# Reading an antibody interface with a Sutterellaceae transcriptional regulator

The starting design is an antibody Fv set against a transcriptional regulator from Sutterellaceae, possibly just one domain of that protein.

Target sequence: MNETAKSFFRSLTAEEKDAVAAKCGINRRYLNNLIYGDKRHPGVKLAAKIERATSCRITREQLRPDVDWKLLSGIL

Starting Fv: VH: QVQLQQPGAELVKPGASVRLSCKASGYTFDFYSIYWVRQRPGQGLQSIGGIFAFVDEINFNERFKTKATLTVDKSSSIAYLQLNSLTSEDSAVYYCTRRELRPLTPGKTYWGQGTLVTVSA VL: DIQMTQTTSSLSASLGDRVTISCRASQDVSGELNWYQQKPDGTVKLLIYYASKLYSGVSSRFSGSGSGTDYSLTIKNLEQEDIATYFCQQTFDSPSTFGGGTKLEIK

A model of the two together, with the target as the first chain:
Amino acid sequence: MNETAKSFFRSLTAEEKDAVAAKCGINRRYLNNLIYGDKRHPGVKLAAKIERATSCRITREQLRPDVDWKLLSGIL
Amino acid sequence: QVQLQQPGAELVKPGASVRLSCKASGYTFDFYSIYWVRQRPGQGLQSIGGIFAFVDEINFNERFKTKATLTVDKSSSIAYLQLNSLTSEDSAVYYCTRRELRPLTPGKTYWGQGTLVTVSA
Amino acid sequence: DIQMTQTTSSLSASLGDRVTISCRASQDVSGELNWYQQKPDGTVKLLIYYASKLYSGVSSRFSGSGSGTDYSLTIKNLEQEDIATYFCQQTFDSPSTFGGGTKLEIK
């Protein structure tokens, strides 16, 4: 994820991060690995779930900047 | 521009319940969390739990899971903390804090002035 | 729960001084640490988040540092308005726990 997405999560309380993880159906340890780890990336489906769970405060493009989302979605 | 309005004091008897209010006034943002913290006399701050309206979740500190109930009335912008089976150990100042989850980090953070709850026979 | 320890409960200093307040976590909190100021009237304000980031509108006389389990708040050029109690809070694991506070007094 890019620096904007990391900064958003790092501004949350522990309980706010727990709430995001619960909404996305992942455990908090996995979310921490995505925030603080250098080599971990959410899958495409999870990136979309995080975008919805945060009401687009973090976008799937910010979570996976390496993915061509237009090509993946079939939008041309 | 948000102000959190809390009653100044509540006097209650042991074994009773009390419902504390926290009203947000002024311009408010729809994506927010409300968090409750207490401070016993001469002690530090202690987290109770929160309502995370941006994801429709409620979380408690395990110590307070049976002691407290959290609700929000979104139409009036009032959050409530209900405390049950009060003992003298529950005498404290109870703060509400509100975080508006904007794109900027960490977003706007507001604290109420606190409600002094006194549990006395 | 993660225990937060501020071993200095009270600190006296002179106007213009530089003071440092320490906070230790019972386990690594990965920089997920906030600093708050509580004035004598009970008013609470956020000063520092994520160990070292200055909250909007807070004087640059305040700074935070540390990593792992050891963190500190530094106040430069101490002013009369800095008389307060300062609390750290870890935001790494639920519940977000606070230190016991360090009361700053002017001598």

H: and L: mark the binder's heavy and light chains, each numbered sequentially, and unprefixed residues belong to the target. All structures and binding effects here come from computation, with no measurement behind them.

The Fv sits across the helix running from Ala14 to Lys23. H:Ser33 and H:Arg99 engage Glu16, H:Tyr35 and L:Ser96 hydrogen bond to Glu15, and L:Ser94 to Asp18. H:Phe52, H:Phe54 and H:Val55 of CDR-H2 lie along the same helix. To one side, H:Phe29, H:Phe31 and H:Leu101 meet Arg57. To the other, L:Glu32 pairs with Lys17 and L:Tyr50 with Arg10.

Each variant is compared with its parent, the best design up to that point.

## 1. H:G107N

With H:G107N, computed binding goes up. The glycine in CDR-H3 has no lasting contact with the target, whereas asparagine hydrogen bonds to Ser11. A small amide reaching a nearby polar partner is the likely source of the gain. The mutation is carried forward.

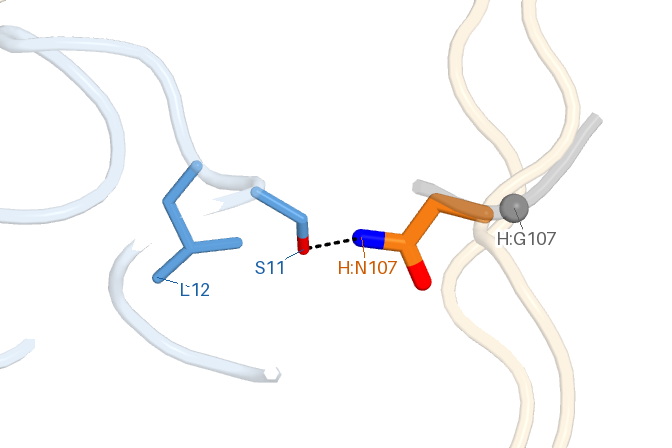
H:G107N beside Ser11 and Leu12, with the old side chain gray, the new one orange and target residues blue, as in all close-ups. In every panel, a dashed line is a polar contact in that particular model; a bond that most other predictions lack is treated as absent in the text.

## 2. H:V55A/L:Y50I/L:S94D

H:V55A/L:Y50I/L:S94D is expected to be a much weaker binder, and cannot be placed reliably on the target. In the parent, H:Val55 rests against Ala19, Lys23 and Ala53, L:Tyr50 hydrogen bonds to Arg10, and L:Ser94 to Asp18. Alanine offers less surface, isoleucine has no hydroxyl, and aspartate would face another acid. Any of these could be responsible.

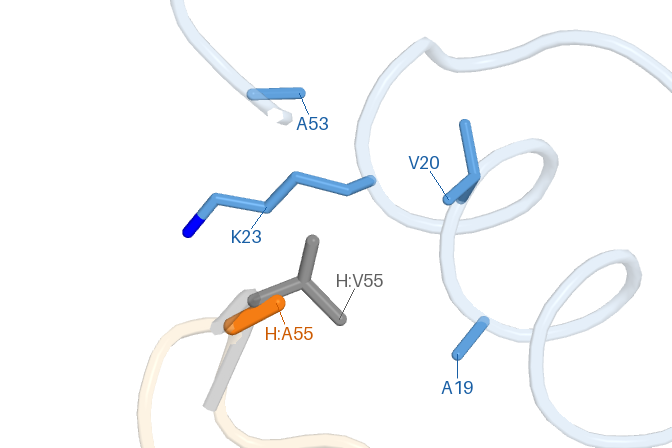
H:V55A laid onto the parent's pose, with Ala19, Val20, Lys23 and Ala53.

## 3. H:E100D/L:E32N/L:F92Y

The combination H:E100D/L:E32N/L:F92Y is predicted to be neutral. L:Asn32 replaces the salt bridge to Lys17 with a hydrogen bond and keeps the bond to Tyr36, suggesting that a neutral polar group can serve here. L:Tyr92 preserves the backbone bond to Arg28 and the contact with Tyr36, while neither acid at H:100 engages the target. The parent stays.

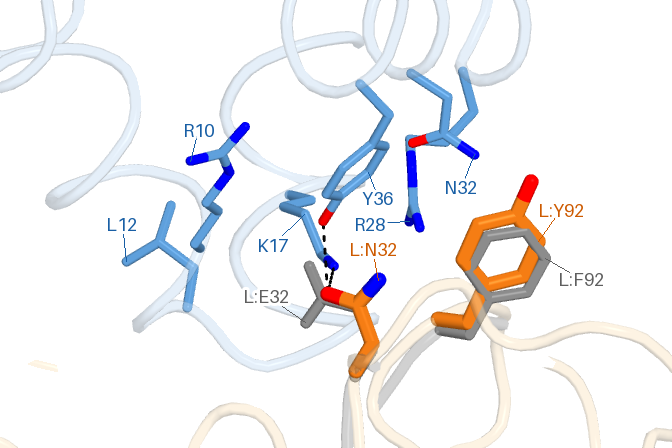
L:E32N and L:F92Y with target residues including Lys17, Arg28 and Tyr36.

## 4. L:Y49G/L:Y50W/L:P95N

L:Y49G/L:Y50W/L:P95N ranks far lower, with no dependable binding geometry. Of the original residues, only L:Tyr50 has a substantial target contact, and tryptophan cannot present the same hydroxyl to Arg10. Framework L:Tyr49 has no regular partner on the target and L:Pro95 only grazes Glu15, but removing their rings may loosen the neighbouring loops.

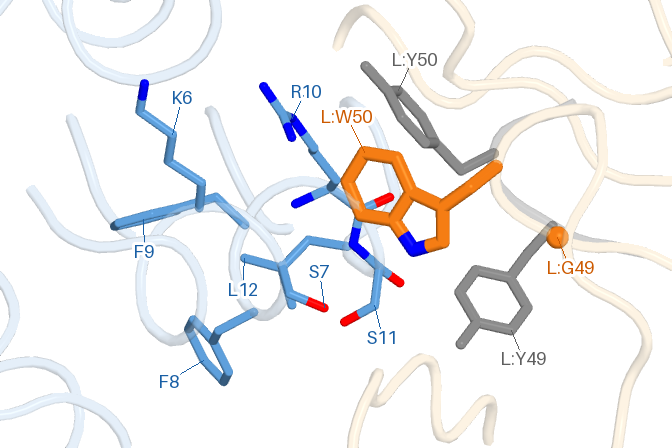
L:Y50W and L:Y49G laid onto the parent's pose, beside the target segment from Lys6 to Leu12.

## 5. H:R99K/H:P103D

The modelled interface deteriorates sharply with H:R99K/H:P103D, leaving the pose uncertain. H:Arg99 forms a salt bridge with Glu16, bonds to the Ser11 backbone and touches Thr13. Lysine keeps the charge but lacks the broad guanidinium group that can span several partners. Aspartate also replaces a proline lying against Arg57, so the loss cannot be assigned to lysine alone.

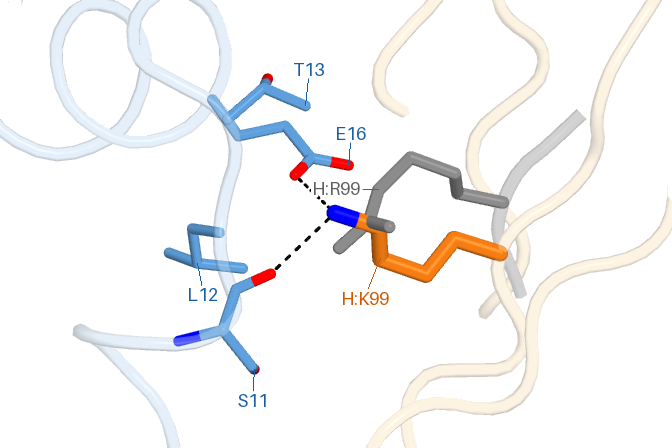
H:R99K with Ser11, Leu12, Thr13 and Glu16.

## 6. H:N59D

On its own, H:N59D is predicted to be strongly deleterious, and no convincing complex emerges. This CDR-H2 asparagine only skims Glu15, Asp18 and Ala19. Aspartate is nearly the same shape, so repulsion from the acidic residues is the natural inference. Even a marginal contact position can be sensitive to charge.

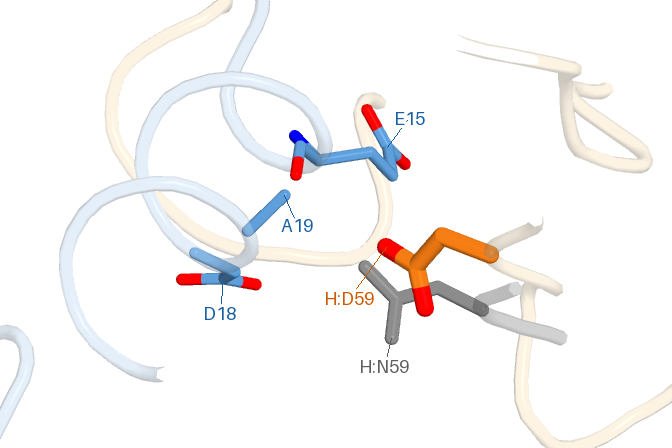
H:N59D near Glu15, Asp18 and Ala19.

## 7. H:F52Y/L:F92D/L:S94H

Computed binding falls steeply for H:F52Y/L:F92D/L:S94H, whose placement is unresolved. H:Phe52 lies against Glu15, Glu16 and Ala19, where an added hydroxyl may not fit. Aspartate at L:92 removes the ring that meets Tyr36, and histidine at L:94 puts a bulkier group where serine bonds to Asp18. Their separate effects are unknown.

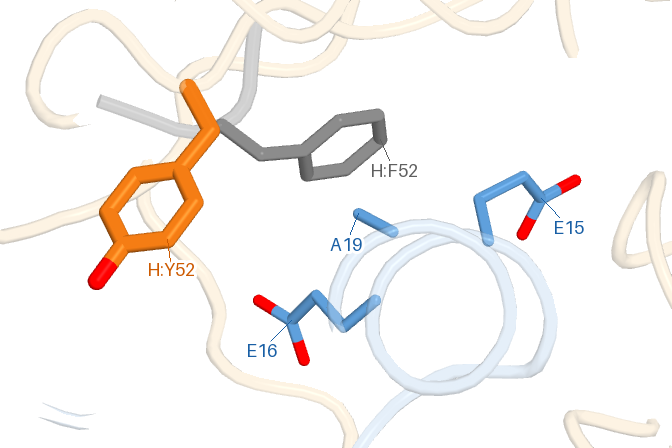
H:F52Y laid onto the parent's pose, with Glu15, Glu16 and Ala19.

## 8. H:L101D

H:L101D is expected to bind far more weakly, and the model finds no trustworthy pose for it. The CDR-H3 leucine makes a hydrophobic contact with Leu12. Aspartate would lose that greasy surface and bring a negative charge near Glu16, probably paying both to shed water and to approach a like charge.

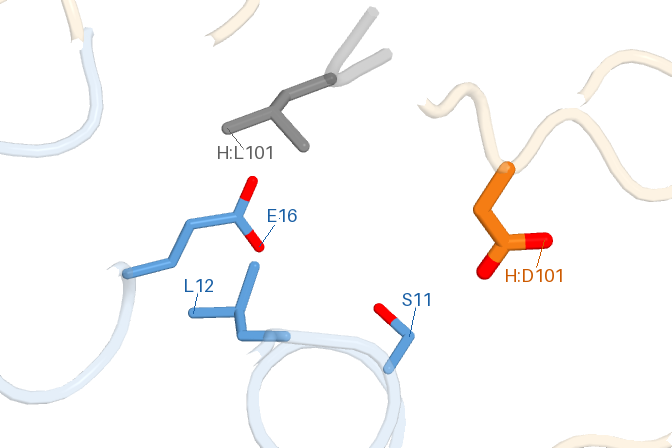
H:L101D laid onto the parent's pose, with Ser11, Leu12 and Glu16.

## 9. H:P103I/H:T105K/L:D93S

For H:P103I/H:T105K/L:D93S, the modelled interface improves. Where proline touches Arg57, H:Ile103 reaches Phe8 and Ile58, a good chemical match for a branched hydrocarbon. H:105 stays clear of the target, and L:93 still just brushes Ala14.

The surroundings adjust too. H:Phe31 gains Phe8, H:Phe54 gains Leu12 and H:Asp30 forms a salt bridge with Arg57, while L:Tyr50 loses its packing with Arg10 and L:Thr91 its bond to Lys17. Fuller hydrophobic coverage plausibly explains the gain, although no mutation is isolated. This becomes the parent.

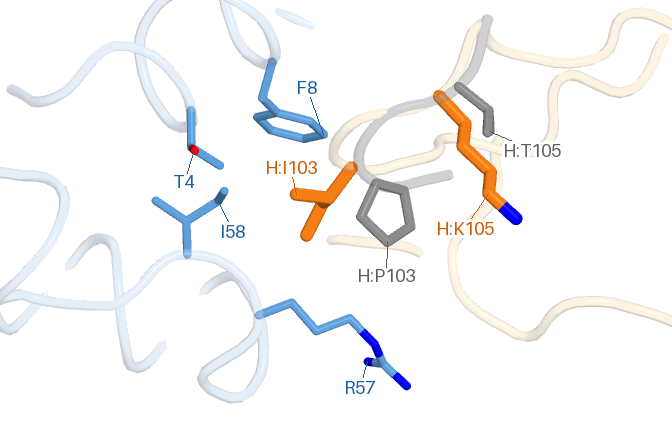
H:P103I and H:T105K with Thr4, Phe8, Arg57 and Ile58, the old binder laid onto the new pose.

## 10. H:N107G/L:T91S/L:S94A

H:N107G/L:T91S/L:S94A ranks much lower and yields no reliable arrangement. Glycine undoes the first variant's bond to Ser11, and alanine cannot hydrogen bond to Asp18. Serine at L:91 could retain the backbone bond to Ala14, but lacks the methyl group of the threonine that nestles against Thr13. Several small losses may be adding up.

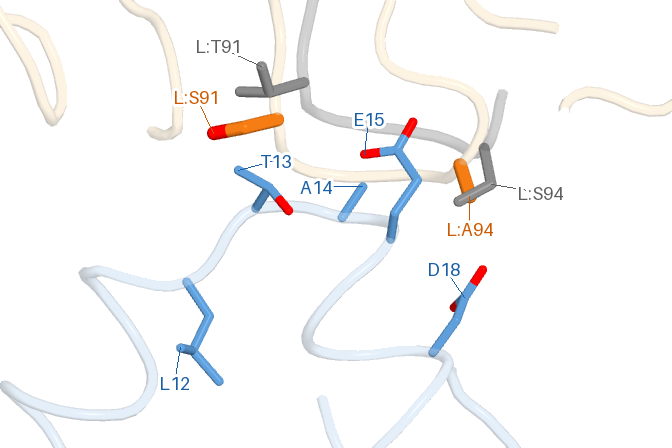
L:T91S and L:S94A with the stretch from Leu12 to Glu15, and Asp18.

## 11. H:F29S/H:L104E

H:F29S/H:L104E is expected to be a much stronger binder. H:Glu104 keeps the leucine's contact with Thr4 and adds a hydrogen bond, its carboxylate suiting a threonine partner. L:Ser94 also settles against Glu15. H:Phe29 no longer engages the target in the parent, and neither does the serine, so any contribution from it is presumably indirect. These modest contact changes do not fully explain so large a gain. Both mutations are kept.

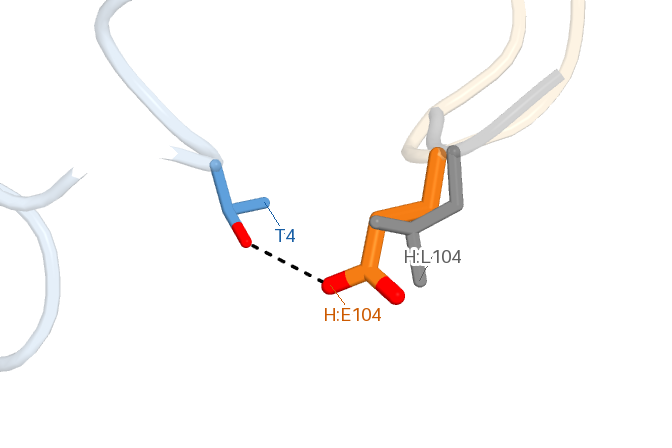
H:L104E beside Thr4.

## 12. L:F92R

Computed binding is essentially unchanged by L:F92R. In this parent, the CDR-L3 phenylalanine makes only glancing contact with Ala14 and Arg28. Arginine does likewise and also brushes Tyr36. The side chain seems too peripheral for its charge to matter much, and the mutation is not adopted.

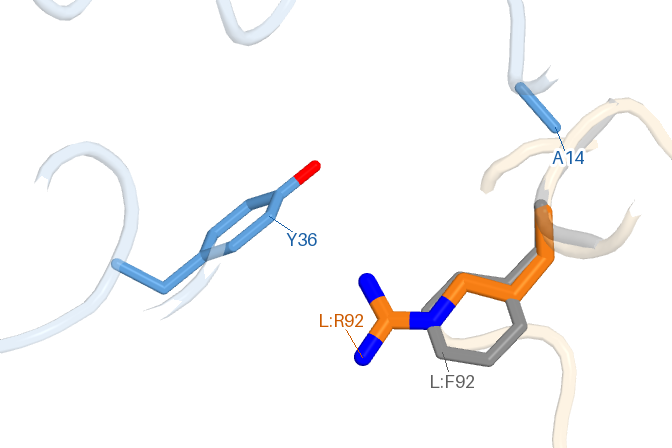
L:F92R near Ala14 and Tyr36.

## 13. H:R102Y/L:P95L

The pair H:R102Y/L:P95L is predicted to be deleterious. Arginine and tyrosine at H:102 both just graze Phe8, and leucine gives up the proline's faint contact with Glu15. More telling, L:Thr91 loses both Thr13 and its backbone bond to Ala14, despite new contacts elsewhere with Ala22, Ser11 and Tyr36. L:Pro95 may hold CDR-L3 in shape, though it is not tested alone.

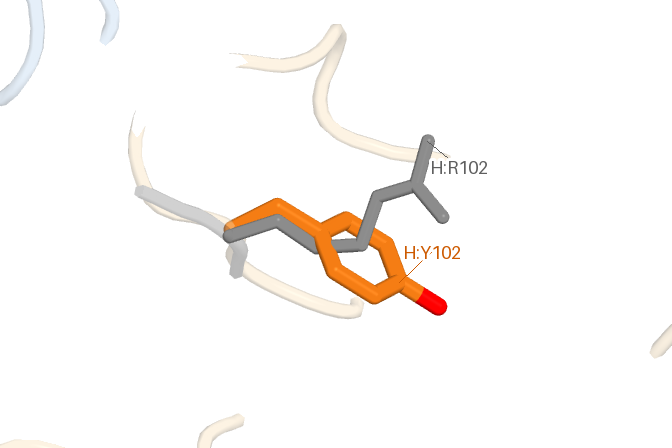
H:R102Y, with no target residue close enough to be drawn.

## 14. L:F92V

L:F92V ranks level with the parent, which is retained. Valine skims Ala14 and Arg28 just as phenylalanine does. Since aromatic, basic and small branched residues all fare alike in this background, the side chain apparently contributes little.

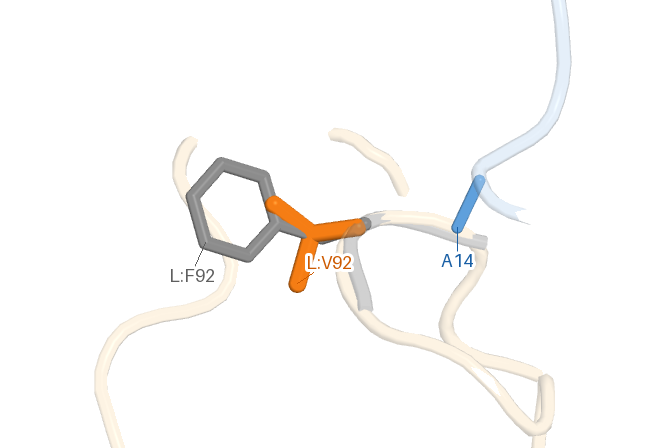
L:F92V near Ala14.

## 15. H:F54T/L:P95K/L:S96F

With H:F54T/L:P95K/L:S96F, the modelled interface deteriorates badly. H:Phe54 covers Phe8, Leu12, Glu16 and Val20, whereas threonine manages only light contact with Ala53 and Ser55. L:Phe96 lies against Thr13 and Glu15 but loses the serine's hydrogen bonds to Glu15, and L:Lys95 finds no partner. The bonds from L:Ser94 to Asp18 and L:Glu32 to Tyr36 also disappear. Hydrophobic and polar losses probably both count.

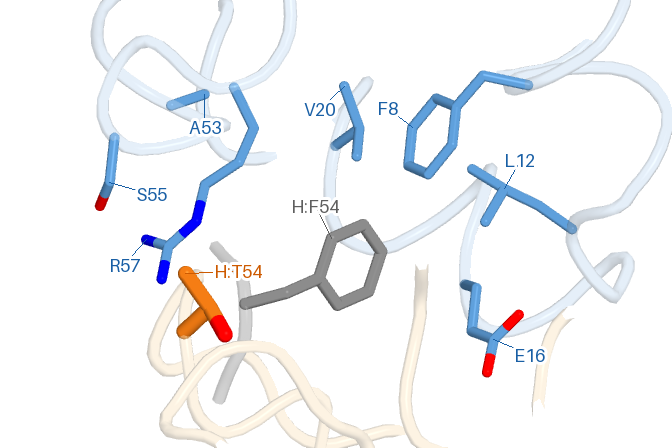
H:F54T with target residues including Phe8, Leu12, Glu16 and Val20.

## 16. H:Y35F/H:L101G/L:S93N

H:Y35F/H:L101G/L:S93N sends computed binding far down. H:Phe35 still lies against Glu15 and Glu16, but lacks the hydroxyl that in this parent bonds to Thr13 and Glu16. H:Gly101 makes a backbone bond to Arg57 while surrendering the leucine's contacts with Phe8, Leu12 and Glu16. H:Phe54 also loses Phe8 and Leu12, and L:93 remains marginal. Added light-chain contacts with Arg10, Ser11 and Tyr36 apparently cannot make up for the weakened centre.

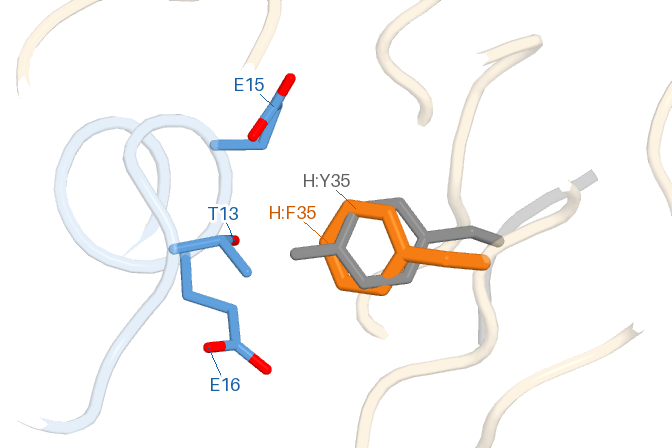
H:Y35F with Thr13, Glu15 and Glu16.

## 17. H:I103F

H:I103F is expected to be a weaker binder. The ring keeps Phe8 and Ile58 and reaches Thr4 and Gln62, but loses Arg57, and H:Phe54 parts from Phe8. The larger side chain may disturb the fit of its neighbours, so reaching further across the target does not necessarily help.

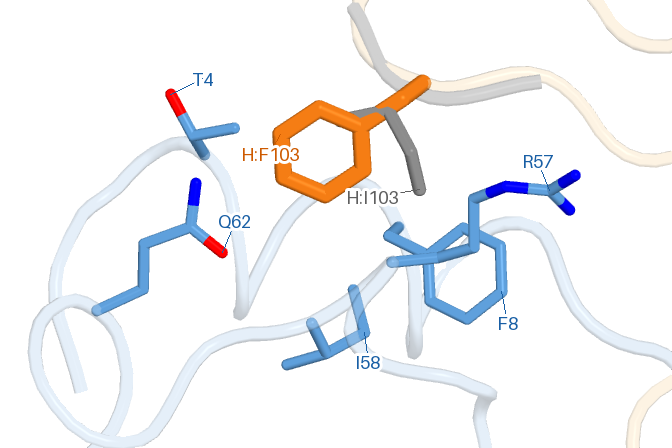
H:I103F among Thr4, Phe8, Arg57, Ile58 and Gln62.

## 18. H:Y35F/H:V55P/L:F92Y

H:Y35F/H:V55P/L:F92Y ranks lower. H:Phe35 again lacks the bonds to Thr13 and Glu16. H:Pro55 retains Lys23 but loses the valine's contacts with Ala19, Val20 and Ala53, while adjacent H:Phe54 lets go of Phe8, Leu12 and Glu16. Proline may distort CDR-H2, though H:Phe54 also slips in the other variant carrying H:Y35F. Gains such as the L:Tyr92 backbone bond to Arg28 do not compensate.

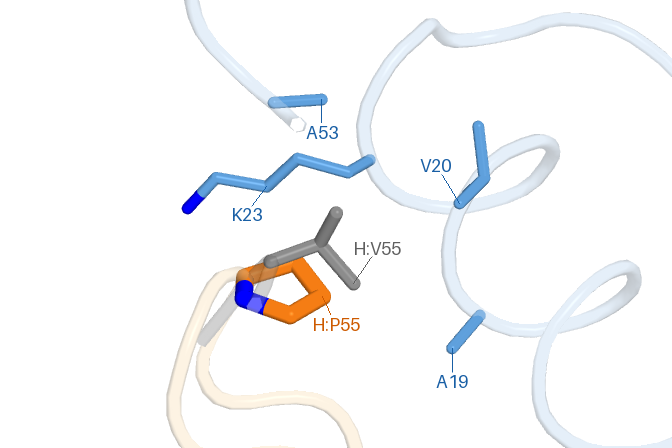
H:V55P with Ala19, Val20, Lys23 and Ala53.

## The resulting design and what the target wants

The best design overall is variant 11, carrying H:F29S/H:P103I/H:L104E/H:T105K/H:G107N/L:D93S. It ranks far above the start, and its interface is predicted with confidence.

Final Fv: VH: QVQLQQPGAELVKPGASVRLSCKASGYTSDFYSIYWVRQRPGQGLQSIGGIFAFVDEINFNERFKTKATLTVDKSSSIAYLQLNSLTSEDSAVYYCTRRELRIEKPNKTYWGQGTLVTVSA VL: DIQMTQTTSSLSASLGDRVTISCRASQDVSGELNWYQQKPDGTVKLLIYYASKLYSGVSSRFSGSGSGTDYSLTIKNLEQEDIATYFCQQTFSSPSTFGGGTKLEIK

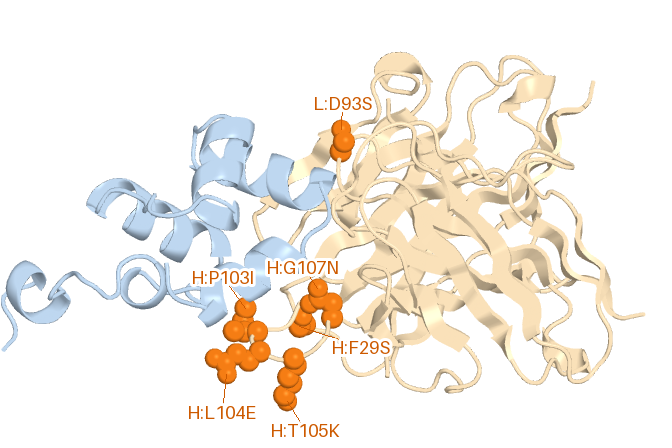
The whole final complex, target pale blue and binder pale orange, with side chains that differ from the start as orange spheres.

The predictions favor well-fitted hydrophobic cover over Phe8, Leu12, Val20 and Ile58. H:Phe31, H:Phe54, H:Leu101 and H:Ile103 supply it, with isoleucine preferred to phenylalanine at H:103. H:Phe52 and H:Val55 extend that cover across Ala19.

Around Glu15, Glu16 and Asp18, they favor hydrogen-bond donors: H:Arg99 and the hydroxyls of H:Ser33, H:Tyr35, L:Ser94 and L:Ser96. L:Thr91 adds a backbone bond to Ala14. Much of this rests on contacts and combined mutations, so individual contributions remain uncertain.

At the rim, polar partners suit the target: asparagine at H:107 for Ser11, glutamate at H:104 for Thr4, and glutamate or perhaps asparagine at L:32 for Lys17. L:92 accepts varied side chains.

The clearest thing to avoid is new negative charge near the acidic helix, as at H:59 and H:101. The predictions also advise caution in shrinking the central hydrophobic residues, stripping hydroxyls that form hydrogen bonds, or replacing L:Pro95.